# A helical minibinder against a DUF1492 protein

The surface this binder covers is mostly helical, mixing nonpolar and aromatic side chains with several acidic ones. It belongs to a DUF1492 domain-containing protein from Apilactobacillus, and the sequence shown may be one domain of that protein.

Target sequence: MDNELIKRAEKIFLKYKEEHTKETSDQIALKAMSYSGMPSGSPKDNPEEAKITSHIEAYTFCEQVRESISKINNKKYRDVLTNKYIEEMPNTQMIADASEISRSTYFNIINPAMIAFAKICPVEM

Starting binder, 94 residues in four helices: QSKKVIISAAILYLIYLAEKNYSEETARKLIRFLLRLYQKALKEPEITSYEDVVKFIREKAKEEIKDKELLEKLQKILDELEKKIKENFEKEKQ

Predicted starting complex, target first:
């Protein structure tokens, strides 16, 4: 049960990293604005239109992940997950420092935080 | 025009305006609302134009947003989107 929840959370955060690269494309938002700027209804498959829909679907997924973290009823859990998976801090000392906890506390709470996230996040994998 | 593309473009433009004009906290609240409406709008059979998307978002905002200040902020960026839609329509006539 707990191990399965941790694995689910790990899969969701792995996908978050992939989808977040799509979400951060400034050009897609500006093209939606300036594209004559709404899509013209060009006939067949328009690659620019596919990028627009892919962008918003990535945005939706990533926002569901971030919102799920925000619903966790423990500040230290929220901070650790945010610093580790949203801010992508590269090592445990940085994560612990940013979360205002010791490294020892980080190792004690990371798995409970992952479990809490997995119980809240509605995303299907 | 694909319905999915029209809805996506309108919502992305509103997300852009929210991030541009408002605080991070306010923009996040609006973005969460707008992204939930994306999926609802896909299911709405009457949406065939950008004007339909704006009308749909205004109706849902009045029904669902109880924070009057947040609602007013969303209405402002909806007004900006309407102006953009009108400007683009006039350019296409030329």
């Amino acid at each position: 049960m707990d191990n399965e929840l941790i694995k689910r959370a790990e899969k969701i955060f792995l996908k978050y990293k992939e989808e977040h690269t799509k979400e951060t494309s400034d050009q897609i938002a500006l093209k939606a604005m300036s594209y004559s700027g709404m899509p013209s209804g060009s006939p067949k498959d328009n690659p620019e239109e596919a990028k627009i829909t892919s962008h918003i679907e990535a945005y939706t997924f990533c926002e569901q992940v971030r919102e799920s973290i925000s619903k966790i009823n423990n500040k230290k859990y929220r901070d650790v997950l945010t610093n580790k998976y949203i801010e992508e801090m590269p090592n445990t000392q940085m994560i612990a420092d940013a979360s205002e906890i010791s490294r020892s506390t980080y190792f004690n709470i990371i798995n409970p935080a992952m479990i809490a996230f997995a119980k809240i996040c509605p995303v299907e994998m | 025009q694909s319905k999915k593309v029209i809805i996506s473009a309108a919502i992305l433009y509103l997300i852009y305006l929210a991030e541009k004009n408002y605080s991070e906290e306010t923009a996040r609240k609006l973005i969460r609302f707008l992204l939930r409406l994306y999926q609802k709008a896909l299911k709405e059979p009457e949406i065939t134009s950008y004007e339909d998307v704006v009308k749909f978002i205004r109706e849902k905002a009045k029904e669902e947003i109880k924070d009057k200040e947040l609602l007013e902020k969303l209405q402002k960026i909806l007004d900006e989107l309407e102006k953009k839609i009108k400007e683009n329509f006039e350019k296409e006539k030329q």

All structures here are computed, and so is every verdict on whether a swap strengthens, weakens or maintains binding. Each mutant is built from the best design so far, called the template, and compared with it. Residues belong to the binder unless marked as the target's.

## Helix 1 and its neighbours

What does A9D/R32Y/R36E/E92T do? A9 rests against target P39, R32 forms a salt bridge with target E63, R36 has no stable partner, and E92 grazes target S36. Predicted binding is greatly reduced. The mutant cannot be placed reliably on the target. A carboxylate at a snug nonpolar contact and the removal of a salt bridge are both plausible causes.

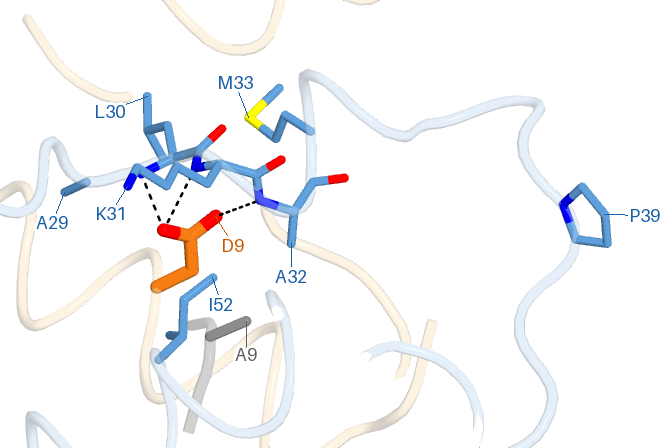
A9D near target A32, M33 and P39, with the old side chain gray, the new one orange and target residues blue. In every panel, a dashed line is a polar contact in that particular model; the text counts only contacts that most of the models share.

How does Q1P fare at the start of the chain, where Q1 touches target G41? Predicted binding is essentially unchanged, and the template stays. Proline meets target S40 instead, so this end seems tolerant.

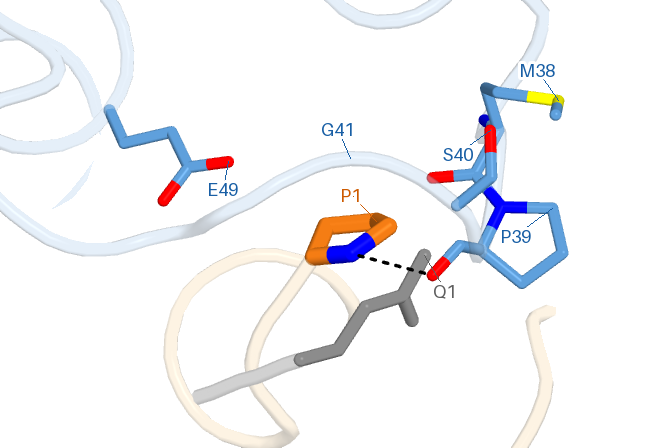
Q1P beside target P39, S40 and G41.

What happens with S8F? The serine on helix 1 sits against target I52, T53 and I56. The result is a large predicted loss, with no dependable model of the complex. Since this swap comes alone, the likely reading is that a phenyl ring has no room where the helices approach closely.

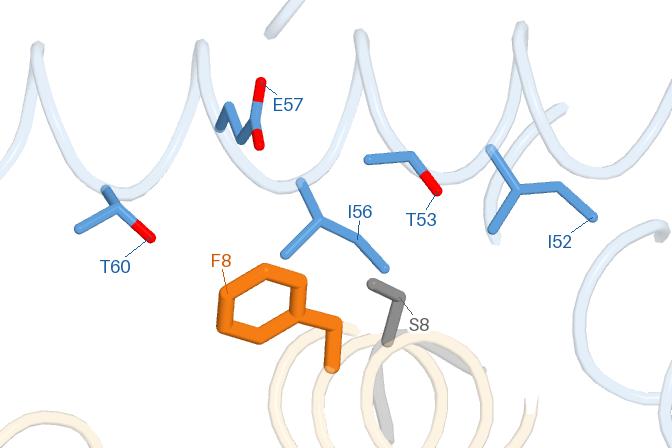
S8F facing target I52, T53 and I56.

And Y16R/R32H/R36H/Y50G? Y16 lies on target L30, R32 pairs with target E63, and Y50 covers target M38 and P39, while R36 makes no lasting contact. Predicted binding falls sharply, and the binder's position becomes uncertain. Losing aromatic surface along with the arginine's full charge could explain this, though the swaps cannot be ranked.

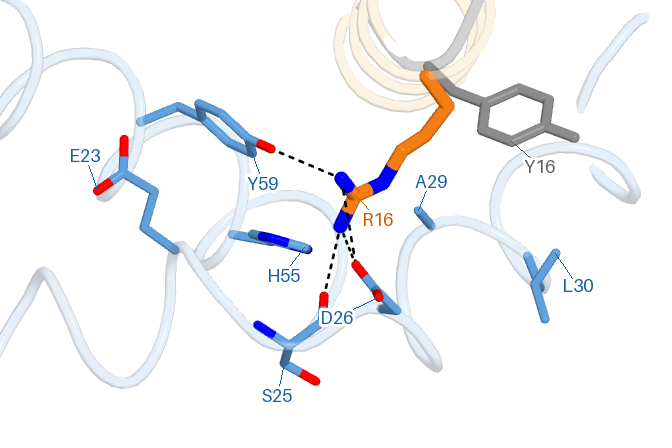
Y16R near target D26, A29 and L30.

What comes of Q1R/I15V/R32A/L35K? Q1 touches target G41, I15 meets target Y59, and R32 pairs with target E63. On helix 2, L35 nestles among target I56, Y59, T60 and E63. The predicted loss is large, and no reliable binding arrangement emerges. Lysine brings charge into a largely nonpolar contact, which may compound the removal of the salt bridge.

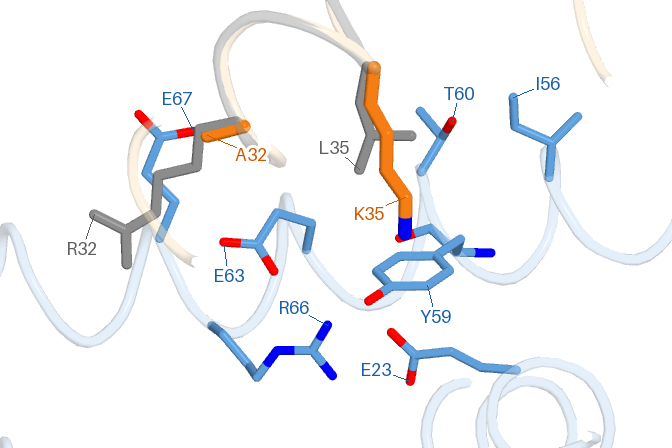
L35K and R32A near target I56, Y59, T60 and E63, with the mutant overlaid on the earlier design's pose.

## Around target I56 and Y59

How does I11M/K43G compare? I11 leans on target I56, and K43 on helix 2 has no regular partner. Predicted binding stays about level, so neither swap is kept. Methionine only brushes target I56. A9 gains contact with target A32 and Y16 with target D26, while Y50 leaves target M38 and P39, changes that may offset one another.

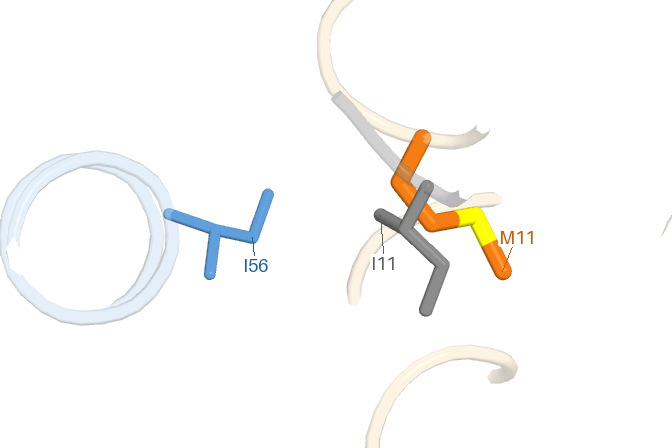
I11M beside target I56.

What about E19K/F89K? E19 hydrogen-bonds to target Y59, while F89 on helix 4 makes no sustained contact with the target. Predicted binding is improved, and this mutant becomes the template.

K19 keeps the hydrogen bond and adds a salt bridge to target D26. L12 now reaches target Y59 and Y16 reaches target D26, although I31 loses target Y59 and Y50 loses target P39. A positive charge near an aspartate is an appealing explanation, but F89K, still without a target contact, could contribute too.

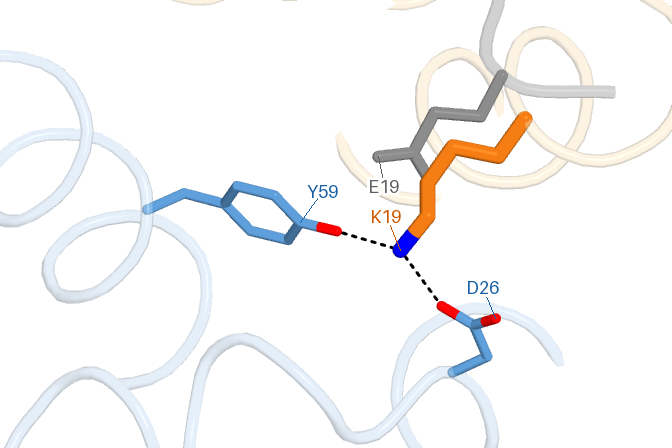
E19K with target D26 and Y59.

What does I11M do alone on this template, where I11 still leans on target I56? It brings a predicted gain and is carried forward. M11 sits against target I56, and K19 acquires a hydrogen bond to the backbone of target E23. Flexible methionine may help the helix settle. Its earlier neutral result came with K43G and without the new lysines, so the benefit may depend on context.

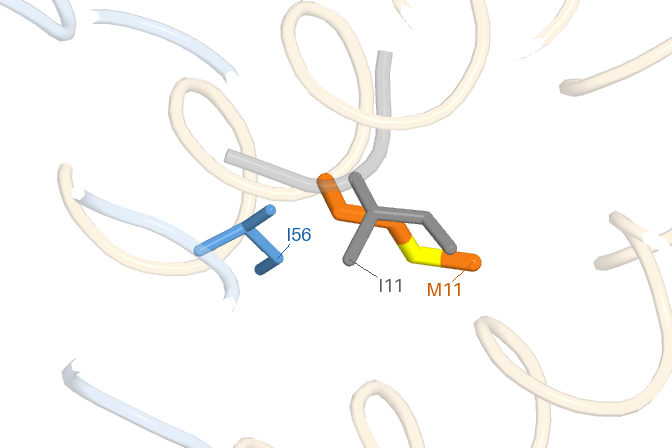
I11M next to target I56.

How does K19V/R28E/L35M/Y38N turn out? K19 hydrogen-bonds to target Y59 and the target E23 backbone, and R28 lies near the similarly charged target R66. L35 fills its site between target I56 and E63, and Y38 also touches target I56. Predicted binding drops steeply, leaving no trustworthy placement. Valine cannot make the lysine's hydrogen bonds and asparagine offers less surface than tyrosine, either of which might matter.

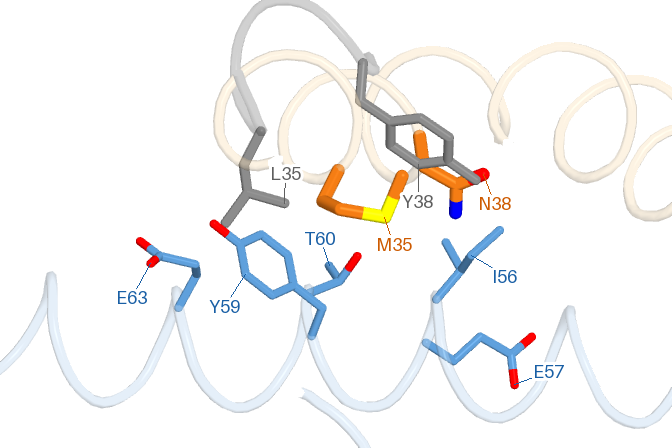
L35M and Y38N near target I56, E57, Y59 and T60.

## Target M33 and the margins of the interface

What follows from S8A/Y50L/D52I/N88L? S8 meets target I52, T53 and I56. Y50 touches target M33 and S36, N88 hydrogen-bonds to the target M33 backbone, and D52 has no stable partner. There is no clear change in predicted binding, and the template stands.

L88 spreads over target M33, S34 and G37, A9 reaches target M33, and Q1 engages target S36 and the target M38 backbone. However, A8 retains only target I56, L50 retains only target M33, and M11 slips off target I56. Gains and losses may roughly cancel.

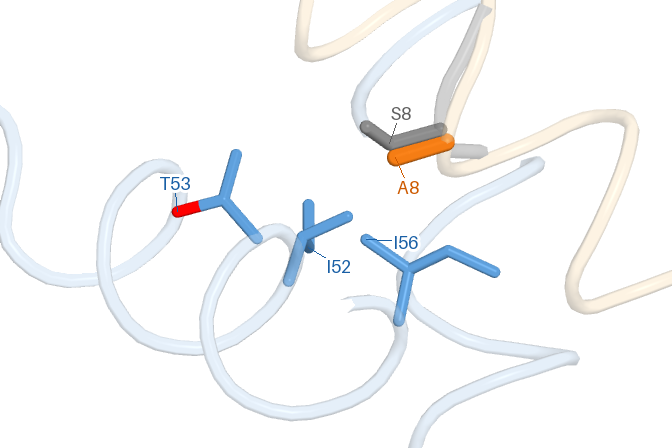
S8A opposite target I52, T53 and I56.

What is the effect of P45E, at a loop position with no lasting target contact? Predicted binding is unchanged, and the swap is dropped. The glutamate finds no partner either, as expected away from the interface.

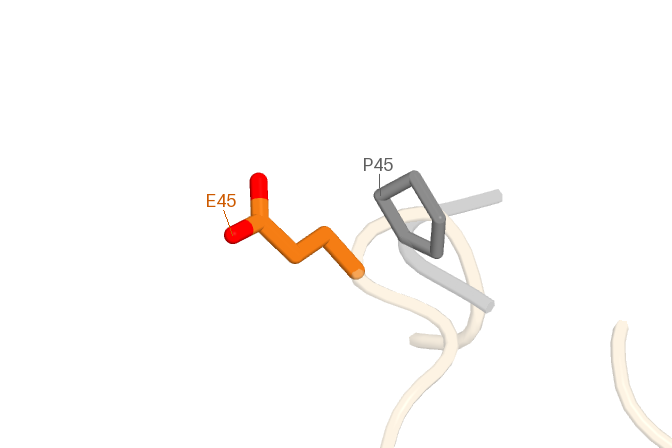
P45E, with no target residue near enough to draw.

Where does M11A/Y13W/R28N/Y38D lead? M11 and Y38 both touch target I56, Y13 rests on target M33, and R28 is near target R66. It leads to a large predicted loss. A11 and W13 keep those partners, but D38 hardly reaches target I56 and N28 has no stable contact. R32 also loses its salt bridge to target E63, and L35 loses target T60. Thinner coverage of target I56 may loosen helix 2.

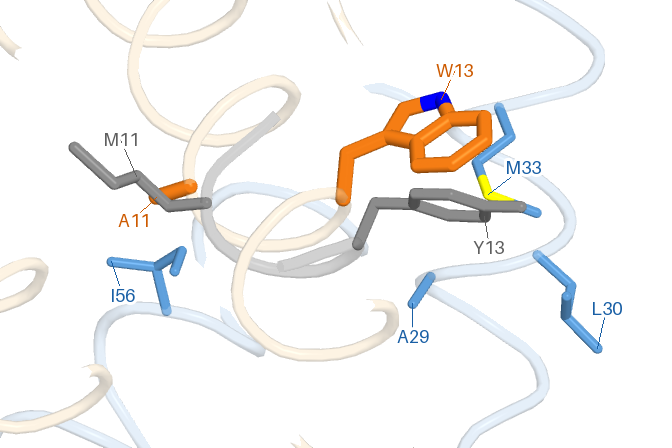
Y13W and M11A with target L30, M33 and I56.

How does L81F behave, given that L81 on helix 4 touches target M33? Predicted binding holds about steady, and leucine stays. Phenylalanine meets the same methionine, suggesting that either hydrophobic side chain serves.

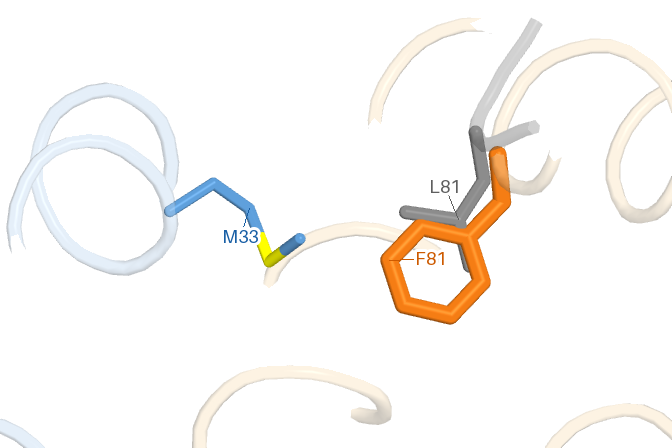
L81F beside target M33.

What does R28D do on helix 2, where R28 sits near the positive target R66? Predicted binding is reduced, so arginine remains. The like-charge pairing disappears, but D28 forms no lasting contact in its place. The contacts do not explain the loss; aspartate's poor helix propensity or the acidity of the wider surface might.

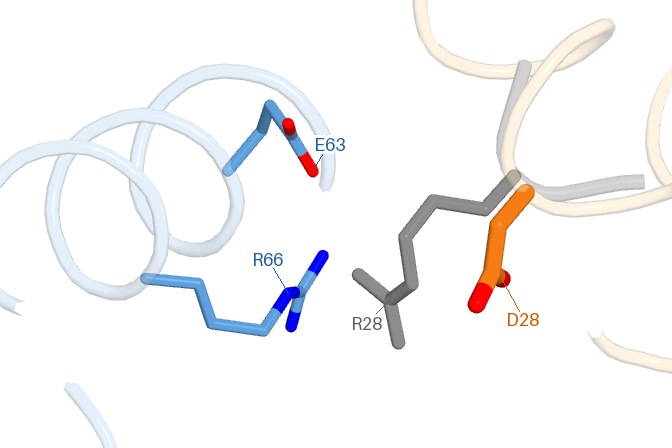
R28D near target E63 and R66.

What results from Q1P/V5T/I47V/N88L? In this template Q1 and the loop residue I47 lack regular partners, V5 touches target E49, and N88 hydrogen-bonds to the target M33 backbone. The outcome is a predicted gain, and all four swaps enter the template.

P1 meets target S36, T5 touches both target E49 and I52, and L88 lies over target M33 and S34, while V47 remains without a partner. A9 gains target M33 and R32 gains target E67, though S8 loses target I52. Closer fitting at the margins may be responsible. No swap can take sole credit, and both Q1P and N88L have appeared in neutral mutants.

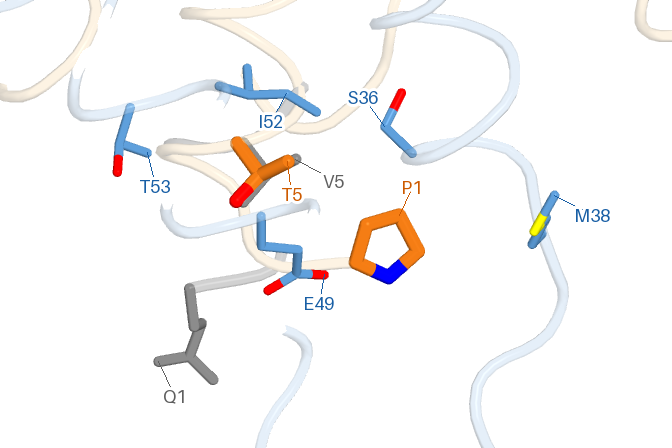
V5T and Q1P near target S36, E49 and I52.

## The facing surfaces of helices 1 and 2

What happens with S8E/L12Y/Y13I/I15A? S8 faces target T53 and I56, while L12 is surrounded by target A29, I52, H55, I56 and Y59. Y13 touches target M33, and I15 touches target Y59. Predicted binding is far weaker, and the complex cannot be modelled with confidence. Larger side chains at 8 and 12 probably crowd the interface, consistent with S8F, while alanine at 15 may leave a gap.

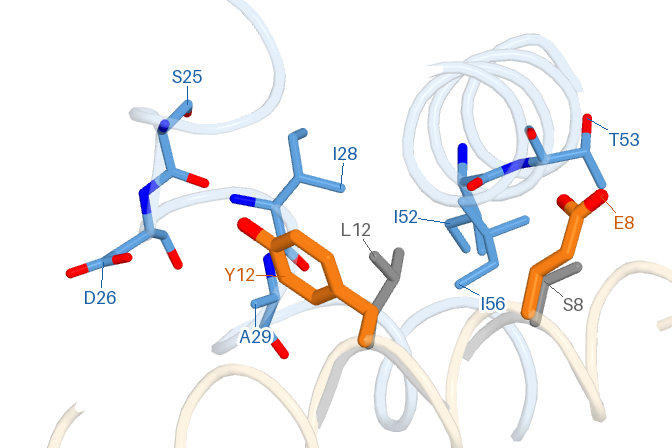
L12Y and S8E near target A29, I52, T53 and I56, with the mutant overlaid on the earlier design's pose.

How about S8A/Q39R? S8 meets target T53 and I56, and Q39 just grazes target T60. This mutant shows a predicted loss and is set aside. A8 keeps only target I56, R39 finds no stable partner, and R32 loses target E67. Serine may fit better, but S8A was earlier part of a neutral mutant, so Q39R could be responsible.

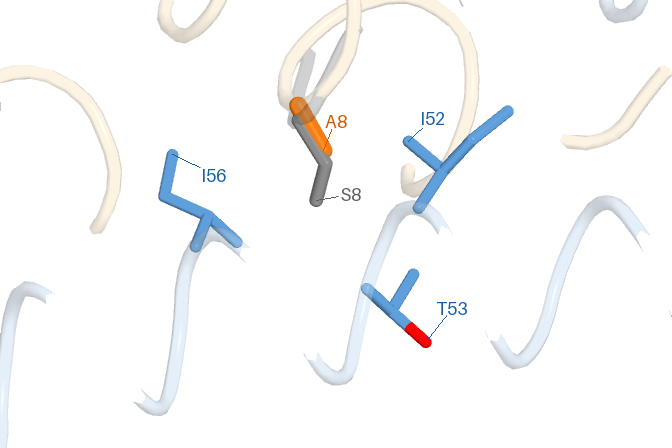
S8A by target I52, T53 and I56.

What does Y13Q/I15G/K19L/L35N bring? Y13 lies on target M33 and I15 on target Y59. K19 hydrogen-bonds to target E23 and Y59, and L35 touches target I56, Y59, T60 and E63. Predicted binding is heavily reduced, with no credible placement of the binder. The swaps remove nonpolar surface and hydrogen-bonding capacity together, and glycine may also destabilize helix 1.

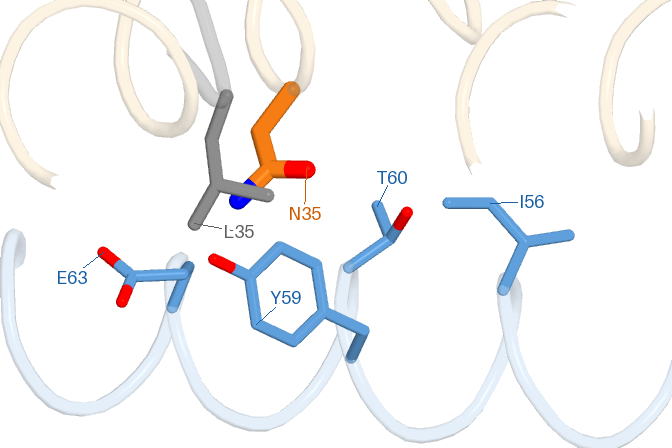
L35N among target I56, Y59, T60 and E63.

How does R32E fare? R32 lies against target E63 and E67 and forms a salt bridge with the former. Predicted binding is reduced, and the swap is not kept. E32 still touches target E63, but now sets one negative charge beside another. Turning attraction into repulsion is the likely cause.

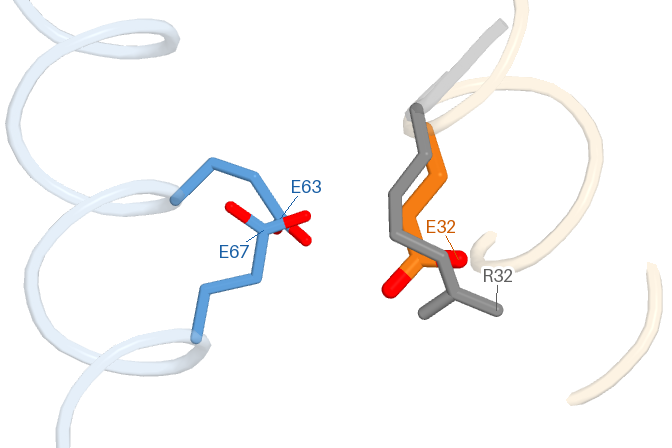
R32E facing target E63 and E67.

## The whole interface

The best design overall carries Q1P/V5T/I11M/E19K/I47V/N88L/F89K. Its predicted binding is greatly improved over the start, and its interface is modelled with confidence.

Its sequence: PSKKTIISAAMLYLIYLAKKNYSEETARKLIRFLLRLYQKALKEPEVTSYEDVVKFIREKAKEEIKDKELLEKLQKILDELEKKIKELKEKEKQ

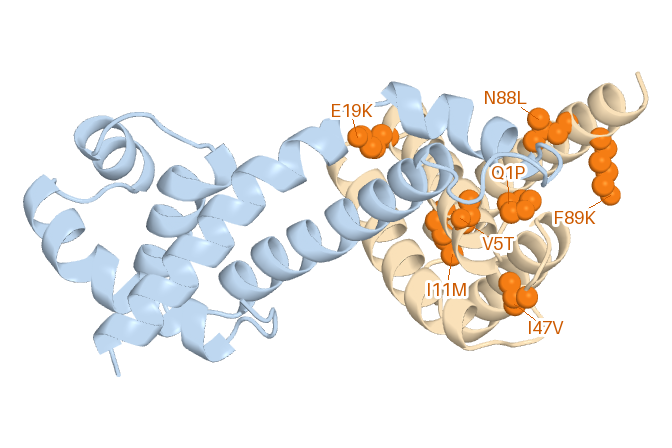
The final complex, with the target pale blue, the binder pale orange and side chains that differ from the start as orange spheres.

The predictions favor a nonpolar centre over target I56 and Y59, supplied by M11, L12, I15, L35 and Y38, with small S8 where the helices come close. A second patch encloses target M33 with A9, Y13, Y50, L81, K84 and L88. Phenylalanine is tolerated at 81, while P1, T5 and Y16 extend the covered surface.

Around these patches, the predictions favor positive side chains near the target's acids: K4 by target E57, R32 by target E63 and E67, and K19 near target D26, where it hydrogen-bonds to target Y59 and the target E23 backbone.

The clearest things to avoid, each tested alone, are a bulky ring at 8, aspartate at 28 and glutamate at 32. The predictions also argue against polar replacements at 35 and 38 or trimming I15, although that evidence comes only from mutants with several swaps.